The target is the response regulator UvrY from Chloroflexota.

Target sequence: MRMRILIADDQPKVRFALRVALERQPGSKVVSEAIDTTELLTQARSIHPDILLLDWSLPGIPAPDLLRELRRVCGEIAVIVLSEKPEIKPAALAVGADAFVSKGDPPEHLLEAINTCWRKQEENIGKKLQTATDPTQATNESKK

Starting nanobody, numbered sequentially along its chain: EVQLVESGGGLVQAGGSLRLSCVASGIFLRDNQTAWYRQPPGNERDWVATIGRDTTFYADSVKGRFTVSRDNAKNTLYLQMNSLEPEDTATYYCWDHDNLIWGQGTLVTVSS

Predicted structure:
Amino acid sequence: MRMRILIADDQPKVRFALRVALERQPGSKVVSEAIDTTELLTQARSIHPDILLLDWSLPGIPAPDLLRELRRVCGEIAVIVLSEKPEIKPAALAVGADAFVSKGDPPEHLLEAINTCWRKQEENIGKKLQTATDPTQATNESKK
Amino acid sequence: EVQLVESGGGLVQAGGSLRLSCVASGIFLRDNQTAWYRQPPGNERDWVATIGRDTTFYADSVKGRFTVSRDNAKNTLYLQMNSLEPEDTATYYCWDHDNLIWGQGTLVTVSS
Repeated sequence: MRMRILIADDQPKVRFALRVALERQPGSKVVSEAIDTTELLTQARSIHPDILLLDWSLPGIPAPDLLRELRRVCGEIAVIVLSEKPEIKPAALAVGADAFVSKGDPPEHLLEAINTCWRKQEENIGKKLQTATDPTQATNESKK
Repeated sequence: EVQLVESGGGLVQAGGSLRLSCVASGIFLRDNQTAWYRQPPGNERDWVATIGRDTTFYADSVKGRFTVSRDNAKNTLYLQMNSLEPEDTATYYCWDHDNLIWGQGTLVTVSS
């Protein structure tokens, strides 16, 4: 099952670089891009991505309010905040980001953060399936 | 040092108008994303409006009534508030997203 990633950043060069890096990863797929928080929220409601790569300075609703609304619409979405300013990390984590990656870091740091968030989501999905799935309902019902 | 100073709050009757100002020093507002927030008495801060370089965004509760703007020469952010309702009563803050700086706030009271 491939990670479904939404990229939210208003800079075309950043979105392109992220897409190239992520599409080389066989376990992930970039399912959409957004250039502001309005597009982001619309697409999150529709697509329900597993992971959001969120630029801290994305135009629109500031991150604290944006993350609150994202959780309301997409409950279990993992949010990785990206910024050119490493000093943003404490603020990003304080408002509820699952991880922070500086845009100045090597690409391996982003890939590691994504994989860490995905493993946590797989654990949560596995727990929910065990507690919600009746053995009589589970056979081949979600053939994916 | 970066500072944001709000002014223009006061008492106004429902249906009235008020213009808030936020003067910035130590940064250029034209290069930053800035926002207005409000904190109703006894409640959390709510986002109101954002102005970026080329775009503006509004909370649904204020769309069509409030307008955010910026005067780059005065390095000042404005919030024009029209058709005010008692629910708009709050302390209004400007916030600079890129520097994580809040202003001190200006109180707006809308009487019925």

All structures and outcomes here are computed rather than measured, with each effect resting on a model's assessment of the predicted interface.

The first trial makes the edit L100->W in the binder's CDR3. The modeled complex suggests that this greatly loosens binding relative to the starting design. L100 lies against a hydrophobic patch formed by the target's W56, I88 and A91, whereas the tryptophan variant cannot be placed reliably on the target. The indole may be too large for the patch, and the starting design remains the running best.

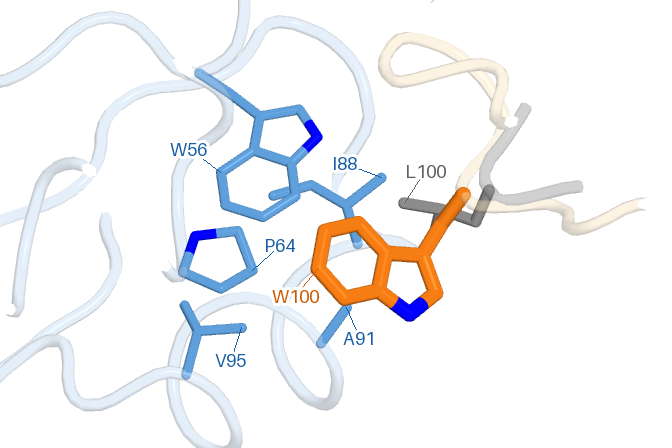
L100->W near the target's W56, I88 and A91, with the old side chain gray, the new one orange and target residues blue. Dashes in these pictures mark polar contacts in a single prediction; a bond that most other predictions lack is treated as absent in the text.

Following G52->K in CDR2, the target is predicted to be bound better than by the running best. Glycine makes no lasting contact, but lysine forms a salt bridge with the target's D10, hydrogen-bonds to the side chain and backbone of S57, and lies along P59. Its charged tip and long aliphatic stem both appear useful. Elsewhere, binder H97 gains contact with target A63, and binder N99 a hydrogen bond to target K85. The edit is carried forward.

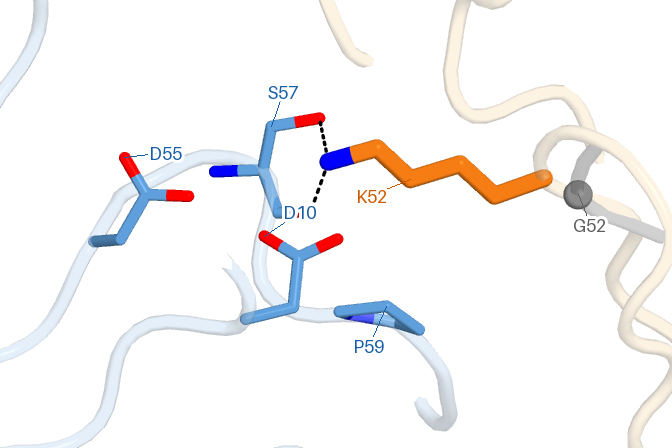
G52->K beside the target's D10, D55, S57 and P59.

The next trial makes D98->E in CDR3, and the variant's predicted affinity decreases. Both acids hydrogen-bond to target S57, but only aspartate also makes a backbone hydrogen bond to target K85. The bonds from binder Y37 to target D65 and from binder K52 to the target's S57 side chain also disappear, as does binder H97's contact with target P62. The extra methylene may shift the loop and disturb its neighbors. D98 stays.

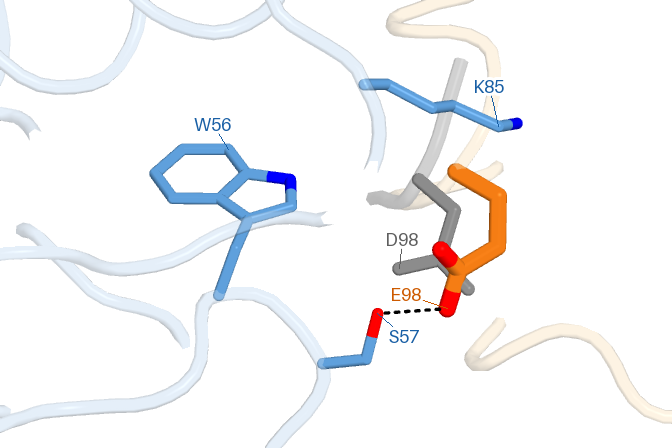
D98->E with the target's W56, S57 and K85.

Carrying Q33->F in CDR1 and L100->M, the binder probably binds about as well as the running best. Phenylalanine trades glutamine's hydrogen bonds to the target backbone at L58 and G60 for contact with S57 and P62. Methionine still reaches the target's I88 and A91, but not W56. Binder K52 loses its bond to the side chain of target S57, and binder N99 its bond to target K85. Gains and losses may cancel, and neither edit is kept.

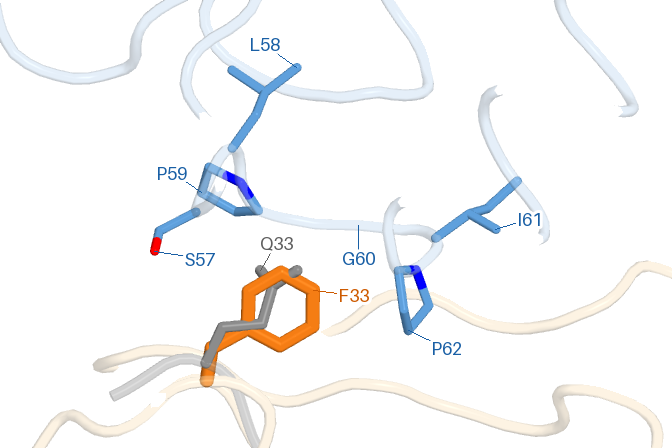
Q33->F alongside the target loop from S57 to P62.

With L100->Y, predicted binding gets much worse. Of the target patch that leucine covers, tyrosine touches only A91. Binder D98 and N99 both lose their hydrogen bonds to target K85, and binder K52 releases the side chain of target S57. Together with the tryptophan result, this suggests that a large aromatic ring fits poorly here and unsettles CDR3. Leucine is retained.

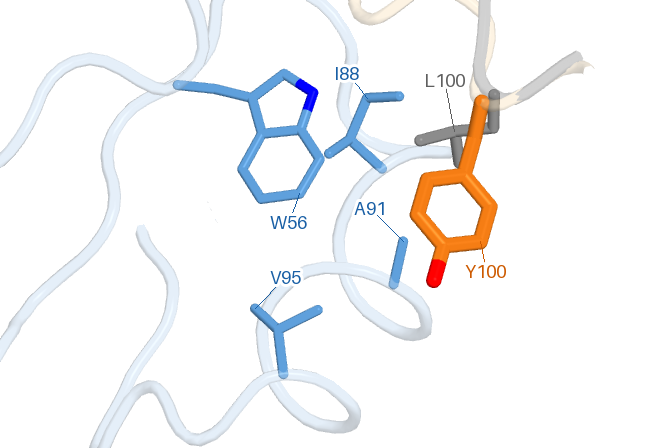
L100->Y near the target's W56, I88, A91 and V95.

The next trial combines R30->S in CDR1 with D98->K and L100->A. Modeling suggests that these edits sharply loosen binding versus the running best, and no dependable arrangement of the complex emerges. Binder R30 has no steady contact to lose. Lysine, however, replaces an acid beside the target's positively charged K85, and alanine removes most of a hydrophobic side chain. Either could be costly, but their effects cannot be separated, and the set is dropped.

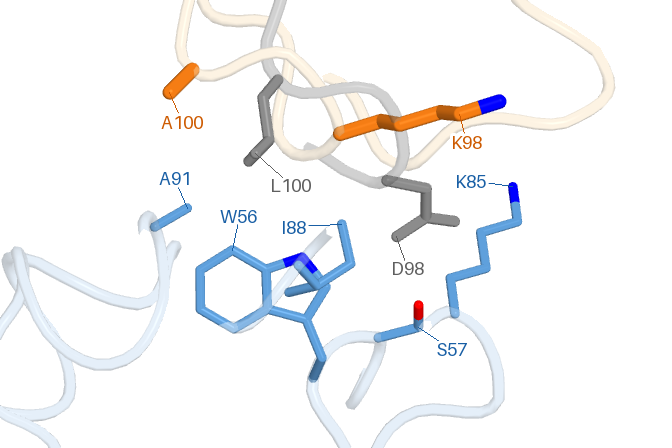
D98->K and L100->A with the target's W56, S57, K85, I88 and A91.

Following Q33->L, D98->E and L100->V, the target is expected to be bound better than by the running best. Leucine gives up glutamine's bonds to the target backbone and rests against target S57. Glutamate keeps the hydrogen bond to S57 but not the backbone bond to target K85, while valine touches only target A91. The bonds from binder K52 to the S57 side chain and from binder N99 to K85 are also lost.

These contacts do not explain the gain. Since D98->E alone is unfavorable, the benefit may come from the other edits or from the combination. All three are carried forward.

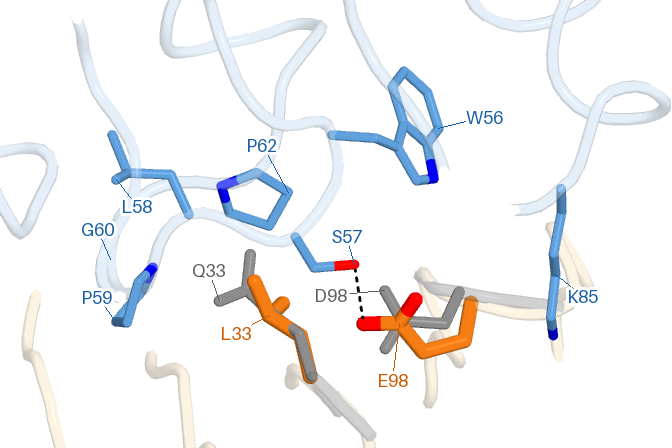
Q33->L and D98->E with the target's S57, L58, G60 and K85.

With T55->R in CDR2, the variant's computed affinity is roughly maintained. Threonine has no stable partner, while arginine forms a salt bridge with the target's D36. The attraction may only just repay the cost of desolvating the charges and ordering a flexible side chain, so an added salt bridge need not bring a gain. The binder keeps T55.

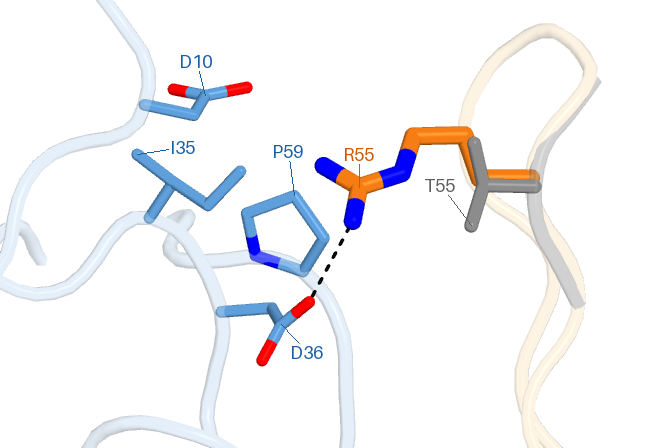
T55->R near the target's D10, I35, D36 and P59.

Carrying E98->N, the binder is probably weaker than the running best. Asparagine preserves the hydrogen bond to target S57, and binder N99 regains its bond to target K85, but binder H97 loses a hydrogen bond to target W56. Bonding to S57 thus seems insufficient, and a negative charge near K85 may matter too. The edit is not kept.

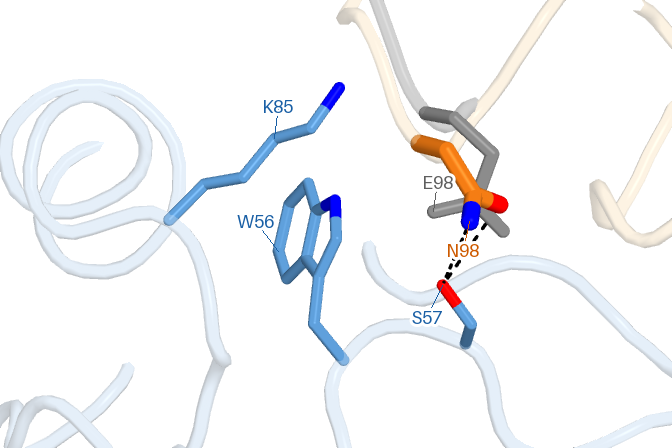
E98->N with the target's W56, S57 and K85.

When it comes to E98->R, modeled binding gets far worse. Arginine lies against target K85 and no longer hydrogen-bonds to target S57. Again binder N99 gains a bond to K85 while binder H97 loses one to target W56. Placing like charges together plausibly adds to the penalty, consistent with an acid faring best here and a neutral amide in between. E98 remains.

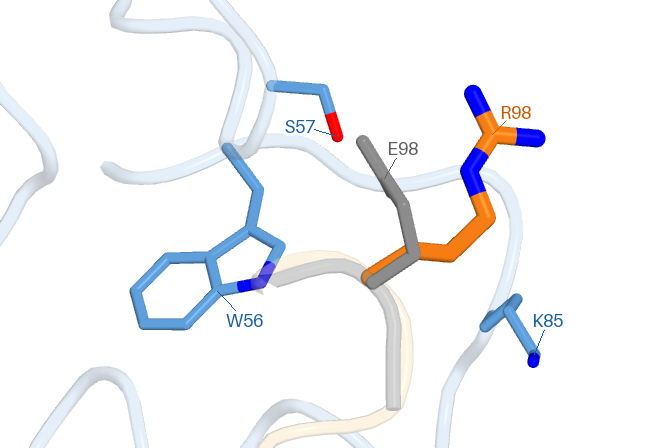
E98->R with the target's W56, S57 and K85.

The next trial joins L33->I to the CDR2 edits T50->A and F57->Y. The model suggests that they greatly loosen binding versus the running best, and it finds no trustworthy placement for the variant. Before the edits, binder L33 touches target S57, binder T50 sits against target G60 and hydrogen-bonds to its backbone, and binder F57 covers the target's D36, P59 and G60. Alanine lacks threonine's hydroxyl, which offers one possible cause, though no edit is isolated. None is retained.

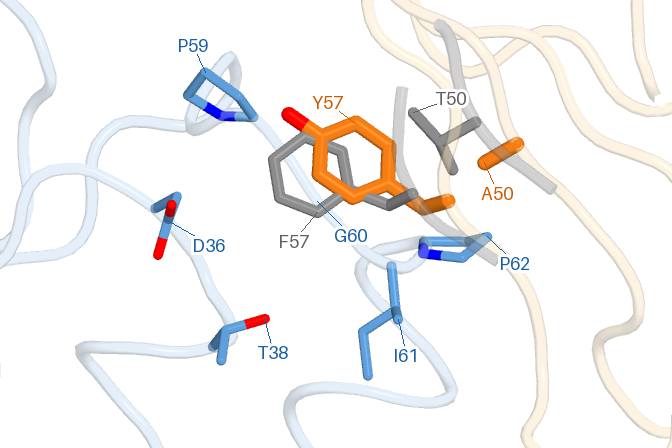
F57->Y and T50->A near the target's D36, P59, G60 and I61.

Following W95->H and H97->F in CDR3, the target is predicted to be bound worse than by the running best. The smaller residue at 95 no longer reaches target P62. Phenylalanine at 97 keeps its backbone hydrogen bond to target W56 and its contact with P62, but loses histidine's other bonds to W56 and its packing with W56 and target A63. Binder Y37 also loses its bond to target D65, and binder T50 and V100 their packing with target G60 and A91, respectively. Lost bulk and lost polarity may both contribute, and the pair is discarded.

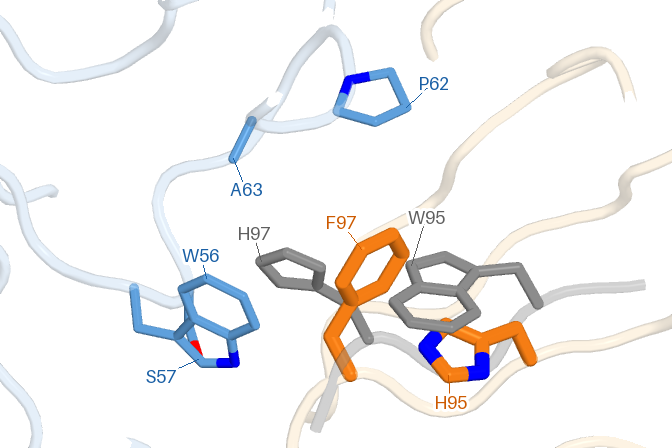
H97->F and W95->H with the target's W56, S57, P62 and A63.

For the variant with F57->Y and the CDR3 edit N99->G, predicted affinity decreases. Tyrosine keeps phenylalanine's contacts and adds a hydrogen bond to target D36, while glycine removes only a glancing contact with target K85. Binder K52 and H97 gain interactions with target S57, and binder E98 with K85. However, H97 loses hydrogen bonding to target W56, apart from that of its own backbone, and its contact with target P62. Glycine might make CDR3 too flexible, but tyrosine could equally be responsible. The running best is unchanged.

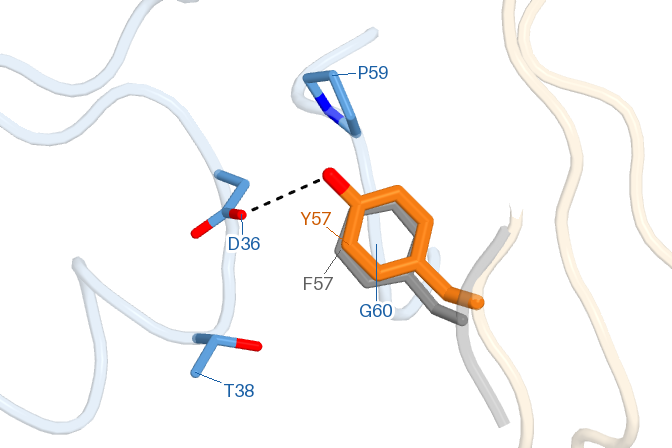
F57->Y beside the target's D36, T38, P59 and G60.

Carrying T50->M, K52->N and H97->M, the binder is probably far weaker than the running best. Its position on the target is too uncertain for new contacts to be read. The edits remove the hydroxyl that bonds to target G60, the charge that pairs with target D10 and the imidazole that engages target W56. Losing these polar anchors together is a plausible explanation, and the edits are set aside.

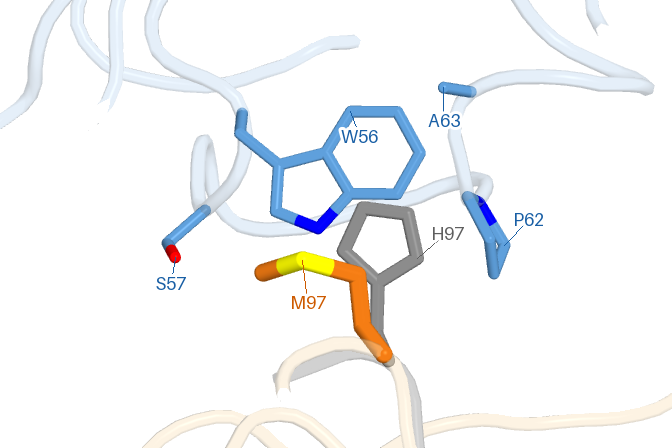
H97->M, with the variant laid onto the earlier design's pose, near the target's W56, S57, P62 and A63.

With H97->N and E98->D, predicted binding gets better. Asparagine stays against target W56, bonding to it through its own backbone and also engaging the W56 backbone, though it gives up a further bond to that residue and the contacts with target P62 and A63. Aspartate holds target S57 and restores the backbone hydrogen bond to target K85. The earlier comparison of the two acids suggests that aspartate contributes, while asparagine's own share is unknown. Both edits are carried forward.

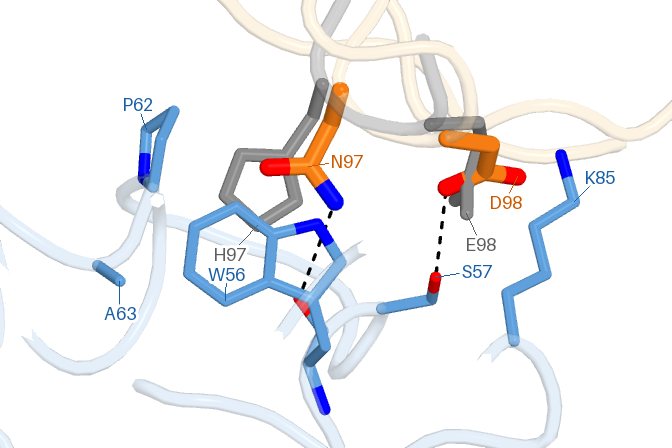
H97->N and E98->D with the target's W56, S57, P62, A63 and K85.

The modeled complex suggests that T50->S with N97->M loosens binding versus the running best. Serine keeps the hydrogen bond to the backbone of target G60 but loses threonine's packing there. Methionine adds contact with the target's P62 and A63, yet gives up asparagine's bond to the backbone of target W56. The added nonpolar contact apparently fails to offset one or both losses, and neither edit is kept.

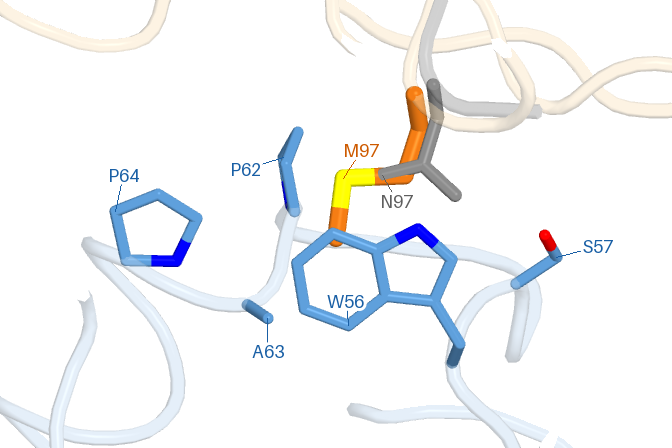
N97->M near the target's W56, S57, P62, A63 and P64.

The best design overall carries Q33->L, G52->K, H97->N and L100->V, with position 98 back at its original aspartate. Its interface is modeled with confidence, and it is predicted to bind far better than the starting nanobody.

Final sequence: EVQLVESGGGLVQAGGSLRLSCVASGIFLRDNLTAWYRQPPGNERDWVATIKRDTTFYADSVKGRFTVSRDNAKNTLYLQMNSLEPEDTATYYCWDNDNVIWGQGTLVTVSS

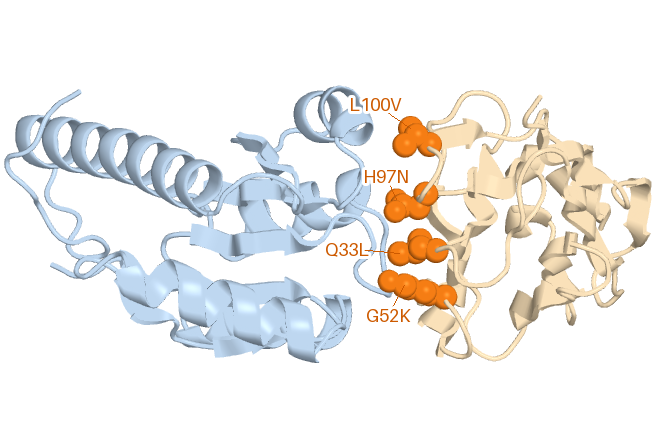
The whole final complex, with the target pale blue, the binder pale orange and side chains that differ from the start as orange spheres.

The predictions favor a binder that follows the target loop from W56 to P62 and complements the charges beside it. In CDR2, lysine at 52, paired with target D10, is the clearest individual gain. Threonine at 50 supplies both a hydroxyl and packing for target G60, and phenylalanine at 57 covers target D36, P59 and G60. The framework aromatics Y37 and W47, never varied, lie against target P62. Leucine serves at binder position 33, although it is tested only alongside other edits.

In CDR3, the predictions favor a hydrogen-bonding side chain such as asparagine or histidine at 97, facing target W56. They favor an acid at 98, preferably aspartate, near target S57 and K85, and a moderately sized aliphatic residue such as valine or leucine at 100, against target A91. They argue most clearly against large aromatics at 100 and a positive charge at 98. Less certainly, because the evidence comes from combined edits, they also disfavor nonpolar residues at 97 and replacement of the binder's T50.